Nanobody design against a betaproteobacterial transmembrane protein

This site asks a binder to satisfy mixed chemistry on a surface made mostly of loops. Tryptophans and prolines offer nonpolar faces, nearby acidic and basic side chains invite polar partners, and exposed backbone can accept or donate hydrogen bonds. The target is a transmembrane protein from Betaproteobacteria, possibly just one domain of it. All structures and binding effects below are model predictions, and experiments could show otherwise.

Target sequence: MPSTHLLDTIALPAGMIWQDEFDWSPAVSAQDYSVTGALIIDAGLRQAGRPITLSANDTRGWSGMTRTKVQALRALAAVPGATYPLQLADGRSFTVAFRPGDEPITARQLWDRELPPADWPYIVTLRLIEI

Starting nanobody: QVQLQESGGGLVQAGGSLRLSCAASGSVSSISWAGWYRQAPGKQRELVAVISSDETDYADSVKGRFTISRDNAKNTVYLQMDSLRPEDTAVYYCNAESDYITFPDYWGQGTQVTVSS

Predicted complex (target, then binder):
Amino acid sequence: MPSTHLLDTIALPAGMIWQDEFDWSPAVSAQDYSVTGALIIDAGLRQAGRPITLSANDTRGWSGMTRTKVQALRALAAVPGATYPLQLADGRSFTVAFRPGDEPITARQLWDRELPPADWPYIVTLRLIEI
Amino acid sequence: QVQLQESGGGLVQAGGSLRLSCAASGSVSSISWAGWYRQAPGKQRELVAVISSDETDYADSVKGRFTISRDNAKNTVYLQMDSLRPEDTAVYYCNAESDYITFPDYWGQGTQVTVSS
């Protein structure tokens, strides 16, 4: 059986890419300057909150998702405080929540229809955060 | 489980026609939408045509020359390619998604289309 990404029980296209896989560091620092102008760097480690942004690669012809699957993802995102298992197609596993803020799910039709059927394909970006 | 198998590719002269088929096997009633993609040597894979219910659309480069259709009784999707040009030379892939949210999308292995001048 080919591998796929799973968010909870919902299968995502295996071709979805983790866009920000390497954009985050557990190491954080703050910098400031003393009154004499010396650079001060404070450093620490983040314990959680790694972003996991998955998107379909629409520039390479990867498939989208049905409208029905997008609605199922929206239903998961609508549960306050919920976390879900995420298994990536390469076997890595995470506990995630939908990223707080404006738009944890962005979906656009492959091409615009006023009355799309339930099986109409959408191009989707999921914005998750590791807990 | 669903498997997709493309057929109908081959060598054809410019201006000719080919009909590609994509047959689904397994839980055949679960296919919701399907599409044809192509990838020419050294190029990125591109979407050529999509069918969902009875709605279709096409890449601008093939509009008026290619027609996608489906036969739900046979769980088969077709791509009729007319007025073929050398720039249509590519491996053509079928892709489909299930109605069930727990099932992944499926891809065929591809069929070669070569259009000679």
């Amino acid at each position: 059986m080919p591998s796929t990404h799973l968010l909870d029980t919902i299968a995502l296209p295996a071709g979805m890419i983790w866009q920000d896989e390497f954009d985050w560091s557990p190491a954080v620092s703050a910098q400031d300057y003393s009154v004499t102008g010396a650079l001060i760097i404070d450093a620490g480690l983040r314990q959680a909150g790694r972003p996991i942004t998955l998107s379909a690669n629409d520039t390479r012809g990867w498939s989208g998702m049905t409208r029905t699957k997008v609605q199922a993802l929206r239903a998961l995102a609508a549960v306050p405080g919920a976390t879900y298992p995420l298994q990536l197609a390469d076997g890595r596993s995470f506990t995630v929540a939908f990223r707080p803020g404006d738009e944890p799910i962005t979906a656009r039709q492959l091409w615009d229809r006023e009355l799309p059927p339930a099986d109409w394909p959408y191009i989707v970006t999921l914005r998750l955060i590791e807990i | 489980q669903v498997q997709l198998q493309e057929s109908g590719g081959g060598l054809v002269q410019a201006g000719g026609s080919l009909r590609l088929s994509c047959a689904a096997s397994g839980s055949v009633s679960s296919i919701s939408w399907a599409g044809w993609y192509r990838q020419a040597p050294g190029k990125q894979r591109e979407l050529v045509a999509v069918i969902s219910s009875d709605e279709t659309d096409y890449a601008d480069s093939v509009k008026g020359r290619f027609t996608i259709s489906r036969d739900n009784a046979k769980n088969t999707v077709y791509l009729q390619m007319d007025s073929l040009r050398p720039e249509d030379t590519a491996v053509y892939y079928c892709n489909a998604e299930s109605d069930y949210i727990t099932f992944p999308d499926y891809w065929g292995q591809g069929t070669q289309v070569t259009v000679s001048s």

Numbering runs sequentially along each chain and follows no antibody scheme. The nanobody's CDR1 and CDR2 meet the target around D119, W120 and P121, its framework lies against W62, L110 and W111, and CDR3 reaches the N-terminal segment and the helix carrying K69. Changes are always in the binder, and each step is compared with the baseline, the best design so far.

Step 1 makes S53→T in CDR2 with I101→F and T102→V in CDR3, and predicted binding is much weaker. In the baseline, S53 hydrogen-bonds to target D119, I101 pairs its backbone with target A11 and rests against K69, and T102 touches target T9. The variant has no reliable pose, so crowding by the phenyl ring is only a possibility.

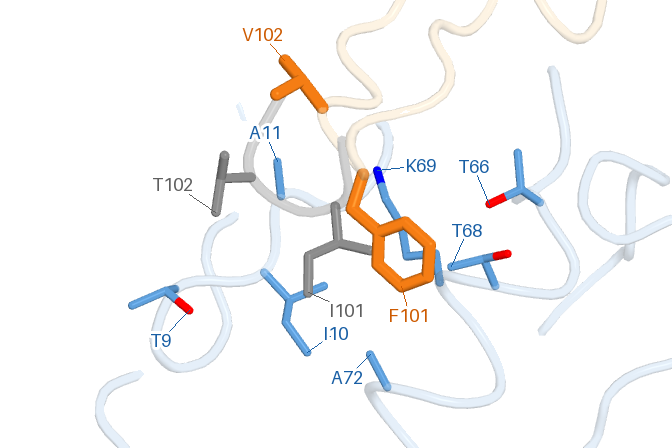
I101→F and T102→V laid onto the baseline pose near target T9, A11 and K69, with old side chains gray, new ones orange and target residues blue. In every panel, a dashed line is a polar contact in that particular model; the text follows the consensus of the predictions, so the two can differ.

Step 2 combines S53→T, I101→P and T102→G, and is predicted to bind worse. Proline restricts the backbone beside target A11, while glycine loosens it and removes the side chain that meets target T9. The model cannot place this variant confidently, leaving their separate effects unknown.

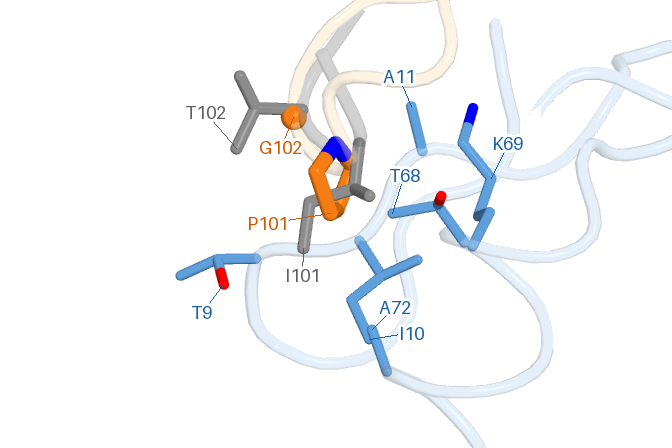
I101→P and T102→G beside target T9, I10, A11 and K69.

In step 3, E55→G, T102→L and D105→E give a large predicted loss. Binder E55, in CDR2, forms a salt bridge with target R113 and lies against W120, and glycine can supply neither the charge nor that surface. Binder D105, in CDR3, touches target P13 and hydrogen-bonds to S63. Losing the salt bridge is a plausible cost, but no dependable pose confirms it.

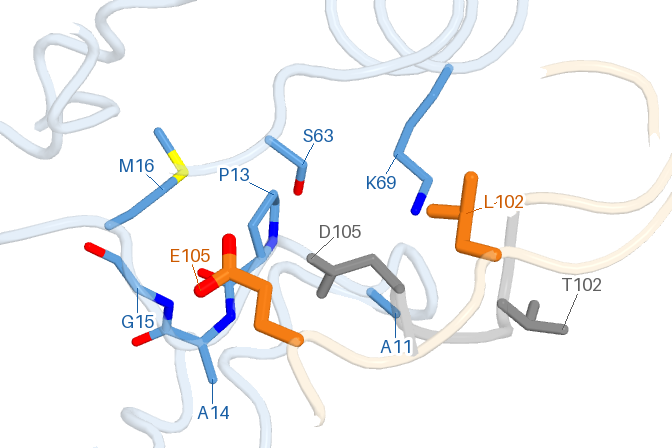
D105→E and T102→L laid onto the baseline pose near target A11, P13, S63 and K69.

Step 4, with W33→Y, T56→S and T102→L, is expected to be a weaker binder. W33 in CDR1 covers target S63, G64 and P121, and the backbone of T56 in CDR2 bonds to target R113. Tyrosine offers a smaller ring with a hydroxyl, and leucine puts a larger, nonpolar group by target T9. The placement is too uncertain to assign the loss.

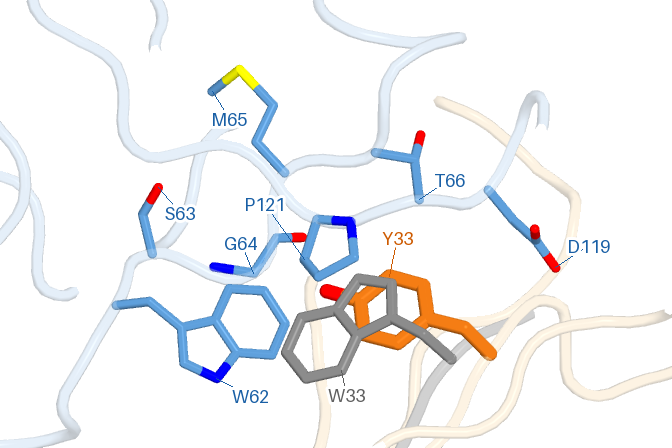
W33→Y near target S63, G64, M65 and P121.

Step 5 introduces E55→D, N95→L and P104→Y, which are predicted to weaken binding. Aspartate keeps the charge facing target R113 but shortens its reach. In CDR3, leucine cannot make the hydrogen bond from N95 to target S63, and tyrosine is much bulkier than the proline touching target T4. Any of these could matter, and the new contacts are unresolved.

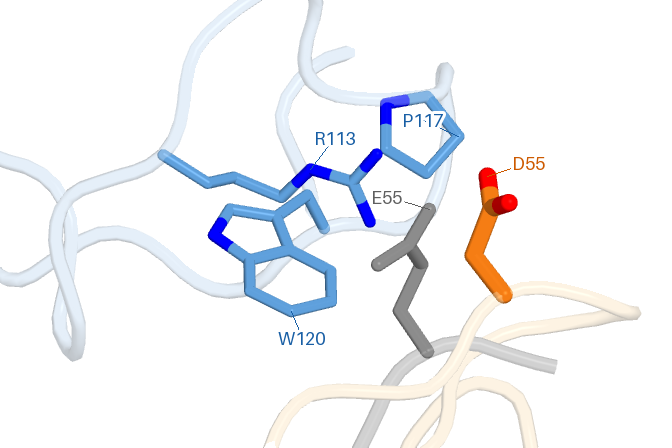
E55→D with target R113, P117 and W120.

Step 6 tries S53→T, Y100→D and T102→N, and predicted binding is essentially unchanged. T53 preserves the backbone and side-chain hydrogen bonds to target D119, while position 100 in CDR3 has no steady contact in either form. N102 hydrogen-bonds to the backbone and side chain of target T9, and binder D105 gains a bond to the backbone of target A14. These bonds bring no net benefit, perhaps because the same groups are already well served by water. The baseline stays.

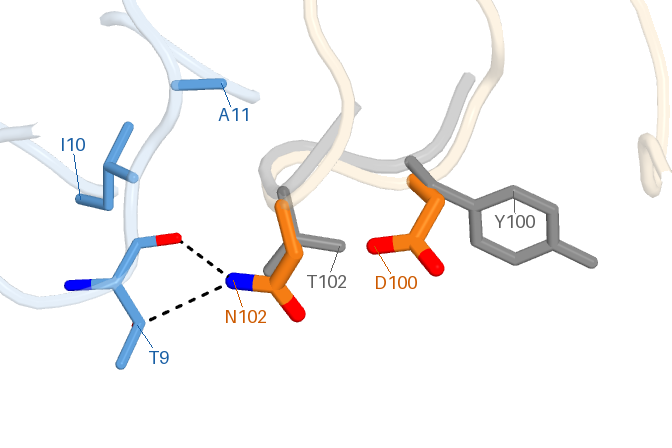
T102→N and Y100→D near target T9, I10 and A11.

With T56→I, S98→R and I101→F in step 7, the design is predicted to bind far worse. T56 meets target R113 through its backbone, and S98 in CDR3 has no steady partner. Arginine adds positive charge to a loop that approaches target K69, and phenylalanine again adds bulk there. Repulsion and crowding are both conceivable, though the complex is not modelled with confidence.

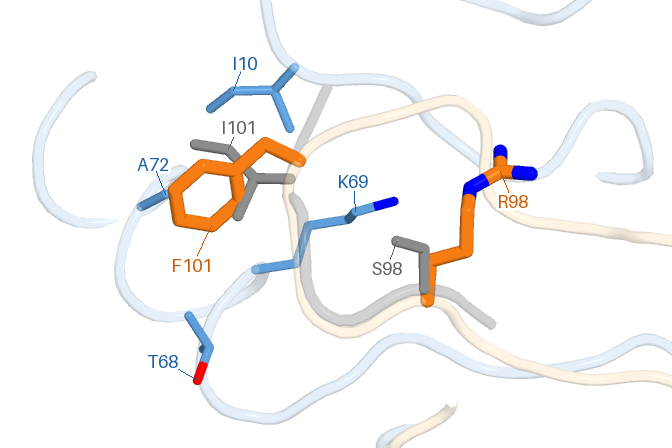
I101→F and S98→R laid onto the baseline pose near target I10, T68, K69 and A72.

Step 8 makes S52→G, S53→V and I101→S, for a large predicted loss. Both CDR2 serines hydrogen-bond to target D119 in the baseline, and neither replacement has a hydroxyl. Serine at 101 also gives up the nonpolar surface that meets target K69. Two separate patches are altered at once, and no trustworthy pose shows which matters more.

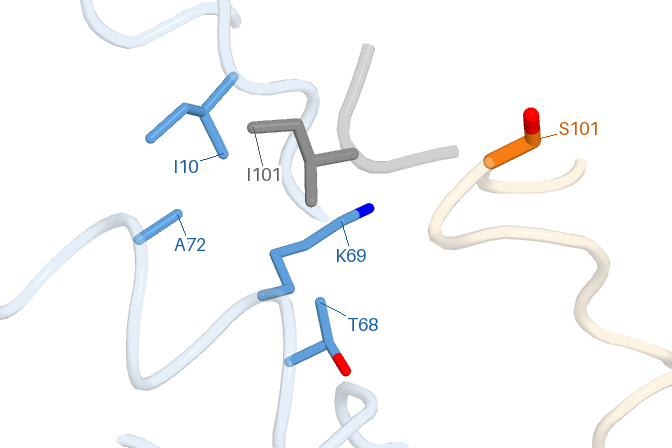
I101→S laid onto the baseline pose near target I10, T68, K69 and A72.

Step 9 brings D57→E, I101→M and D105→E, and is expected to be a much weaker binder. Both acids grow longer, one in CDR2 against target W111 and the other beside target P13 and S63. Methionine keeps position 101 nonpolar but is longer and more flexible than isoleucine. The variant's position is uncertain, so contacts cannot explain why such conservative changes fare so poorly.

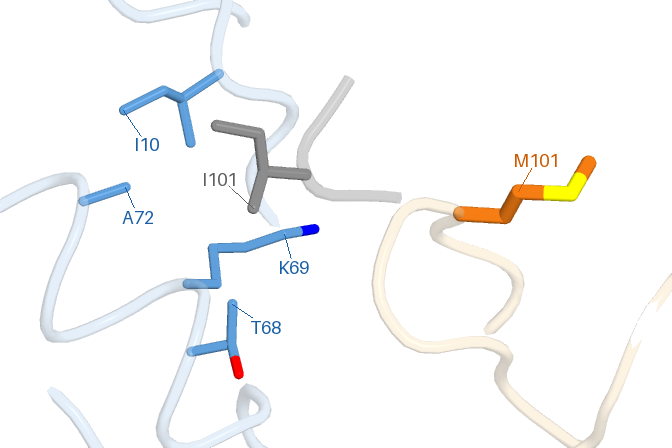
I101→M laid onto the baseline pose near target I10, T68, K69 and A72.

For step 10, the changes are S32→G, E97→N and P104→Y, and predicted binding is weaker. E97 in CDR3 forms a salt bridge with target K69 and hydrogen-bonds to the backbone of T66. The shorter, neutral asparagine cannot keep that ion pair. This is a reasonable suspect, but the pose is unsettled, and the side chains meeting target D119 and T4 change too.

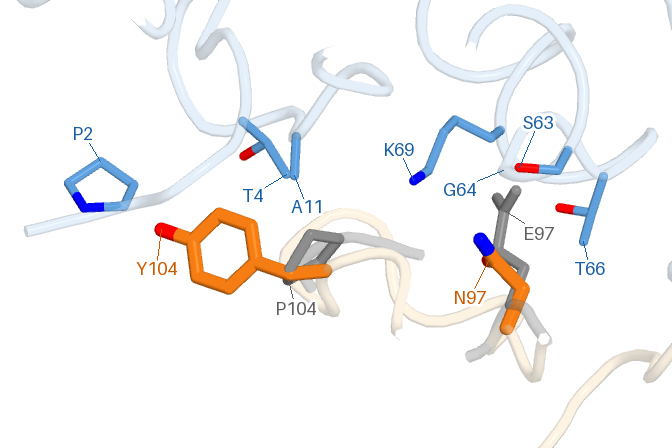
E97→N and P104→Y near target P2, T4, T66 and K69.

Step 11 combines S32→R, S53→G and D105→E, and is predicted to weaken binding greatly. Arginine in CDR1 might in principle pair with target D119, but it needs far more room than serine. Glycine at 53 meanwhile removes a hydroxyl that bonds to the same aspartate. No convincing complex emerges to show their effects, or that of the longer acid beside target P13.

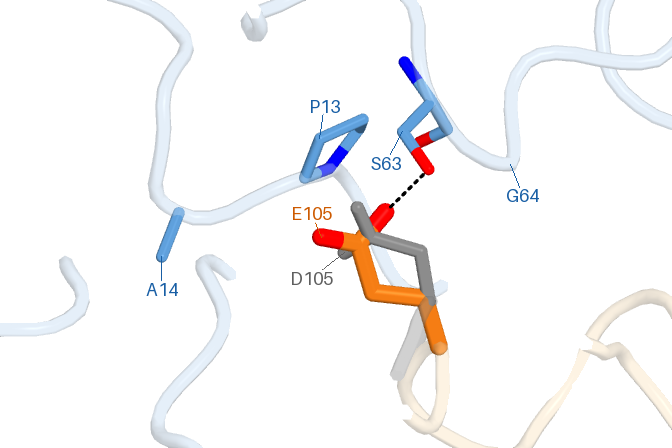
D105→E near target P13, A14, S63 and G64.

Step 12, with E55→Q, E97→S and D105→R, is predicted to bind much worse. It neutralizes the binder's salt-bridge partners for target R113 and K69 and reverses the charge near P13. Poorer charge complementarity is a natural inference, although there is no reliable structure and no single change is isolated.

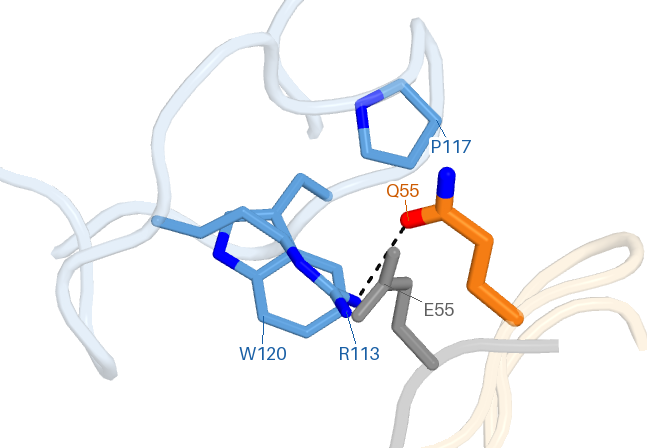
E55→Q with target R113, P117 and W120.

In step 13, T56→S, I101→P and T102→I produce a predicted loss. P101 keeps the backbone bond to target A11 and settles against I10 and A72 in place of K69. Proline has no backbone NH, so it presumably bonds through its carbonyl. S56, however, only grazes target R113, and I102 makes just faint contact with target T9 and A11. Those looser contacts may outweigh the proline's new packing.

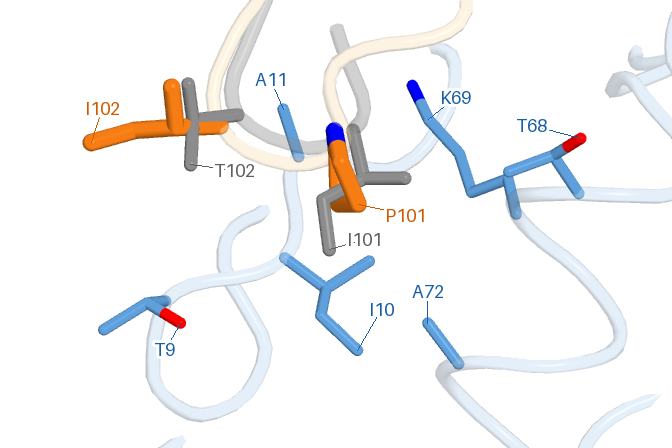
I101→P and T102→I beside target T9, I10, A11 and A72.

Step 14 makes S52→A, T56→S and D99→N, and predicted binding is stronger. A52 gives up the hydrogen bond to target D119 but still packs against D119 and W120, so that hydroxyl appears dispensable. S56 here retains the backbone bond to target R113, and position 99 in CDR3 has no steady contact before or after. The contacts do not explain the gain, though removing a negative charge near target D119 might help. All three changes enter the baseline.

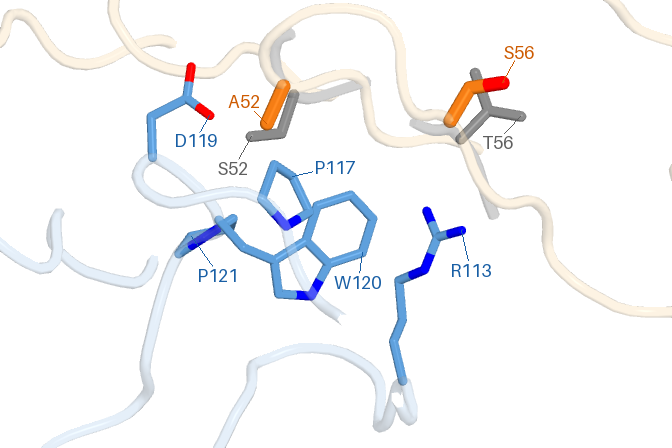
S52→A and T56→S near target R113, D119, W120 and P121.

Step 15 adds S32→G, W33→Y and I101→P, and is expected to be a stronger binder. Position 32 only brushes target T66 and D119 either way. Where W33 rests on target G64 and P121, Y33 hydrogen-bonds to the backbone of G64 and M65 and packs against M65, T66 and P121. P101 trades target K69 for I10, T68 and A72 while holding the bond to A11.

Other contacts shift as well. Binder S98 gains a backbone bond to target T66 and E55 gains contact with W120, while binder V50 leaves target W120 and P121 for L110, and L47 loses W111. The tyrosine and proline plausibly fit better, but each also appears in an earlier predicted loss, so their value may depend on the surrounding residues. All three changes carry forward.

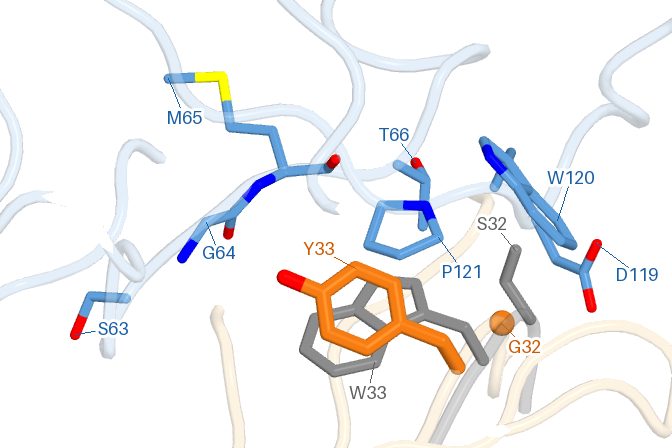
W33→Y and S32→G near target G64, M65, T66, D119 and P121.

Step 16 applies A34→T, D54→G and D105→E, giving a predicted gain. Positions 34 in CDR1 and 54 in CDR2 have no steady target contact in either form. In this baseline D105 just packs against target P13, whereas E105 also hydrogen-bonds to the backbone of A14. Binder V50 loses its contact with target L110. The longer acid may help, but it also features in three large predicted losses, and the other two changes could act through loop shape or charge. All three are kept.

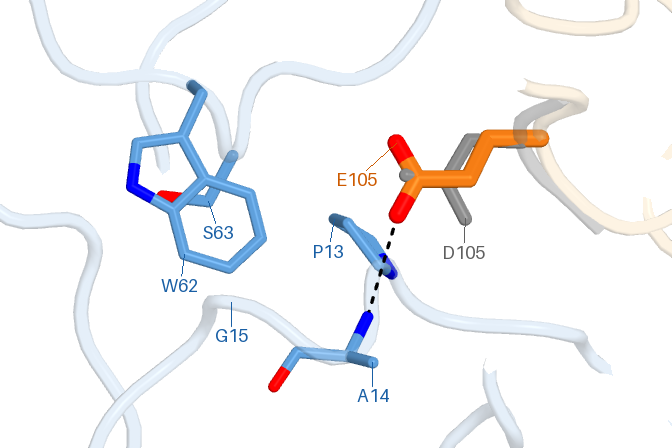
D105→E near target P13, A14 and G15.

This design is the overall best and is predicted to bind far better than the start, with moderate confidence in its modelled interface.

Final nanobody: QVQLQESGGGLVQAGGSLRLSCAASGSVSSIGYTGWYRQAPGKQRELVAVIASGESDYADSVKGRFTISRDNAKNTVYLQMDSLRPEDTAVYYCNAESNYPTFPEYWGQGTQVTVSS

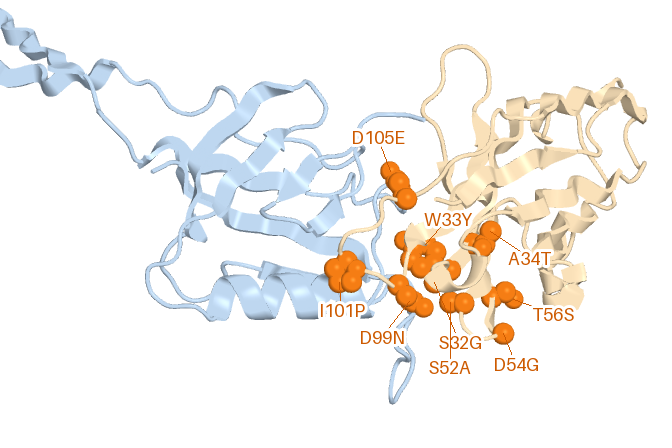
The whole final complex, with the target pale blue, the binder pale orange and side chains that differ from the start as orange spheres.

The predictions favor acids at binder positions 55 and 97, where glutamates pair with target R113 and K69, and the final model also pairs binder D57 with target R60. Target D119 appears to want a small hydroxyl side chain at 53, either serine or threonine, while alanine suffices at 52 against W120 and P121. Binder Y37, L47, V50 and W107 supply aromatic and aliphatic cover for target W62, L110 and W111.

In the best combination, tyrosine at 33 bonds to the target's G64 and M65 backbone, proline at 101 fits among I10, T68 and A72 while bonding to A11, and glutamate at 105 reaches A14. These are favored as part of that design, since none is tested alone. Threonine or asparagine suits position 102 beside target T9. The predictions argue against replacing either salt-bridging glutamate, removing the hydroxyl at 53, placing phenylalanine, methionine or serine at 101, or putting glycine or an aliphatic side chain at 102, although each warning rests on changes made in groups.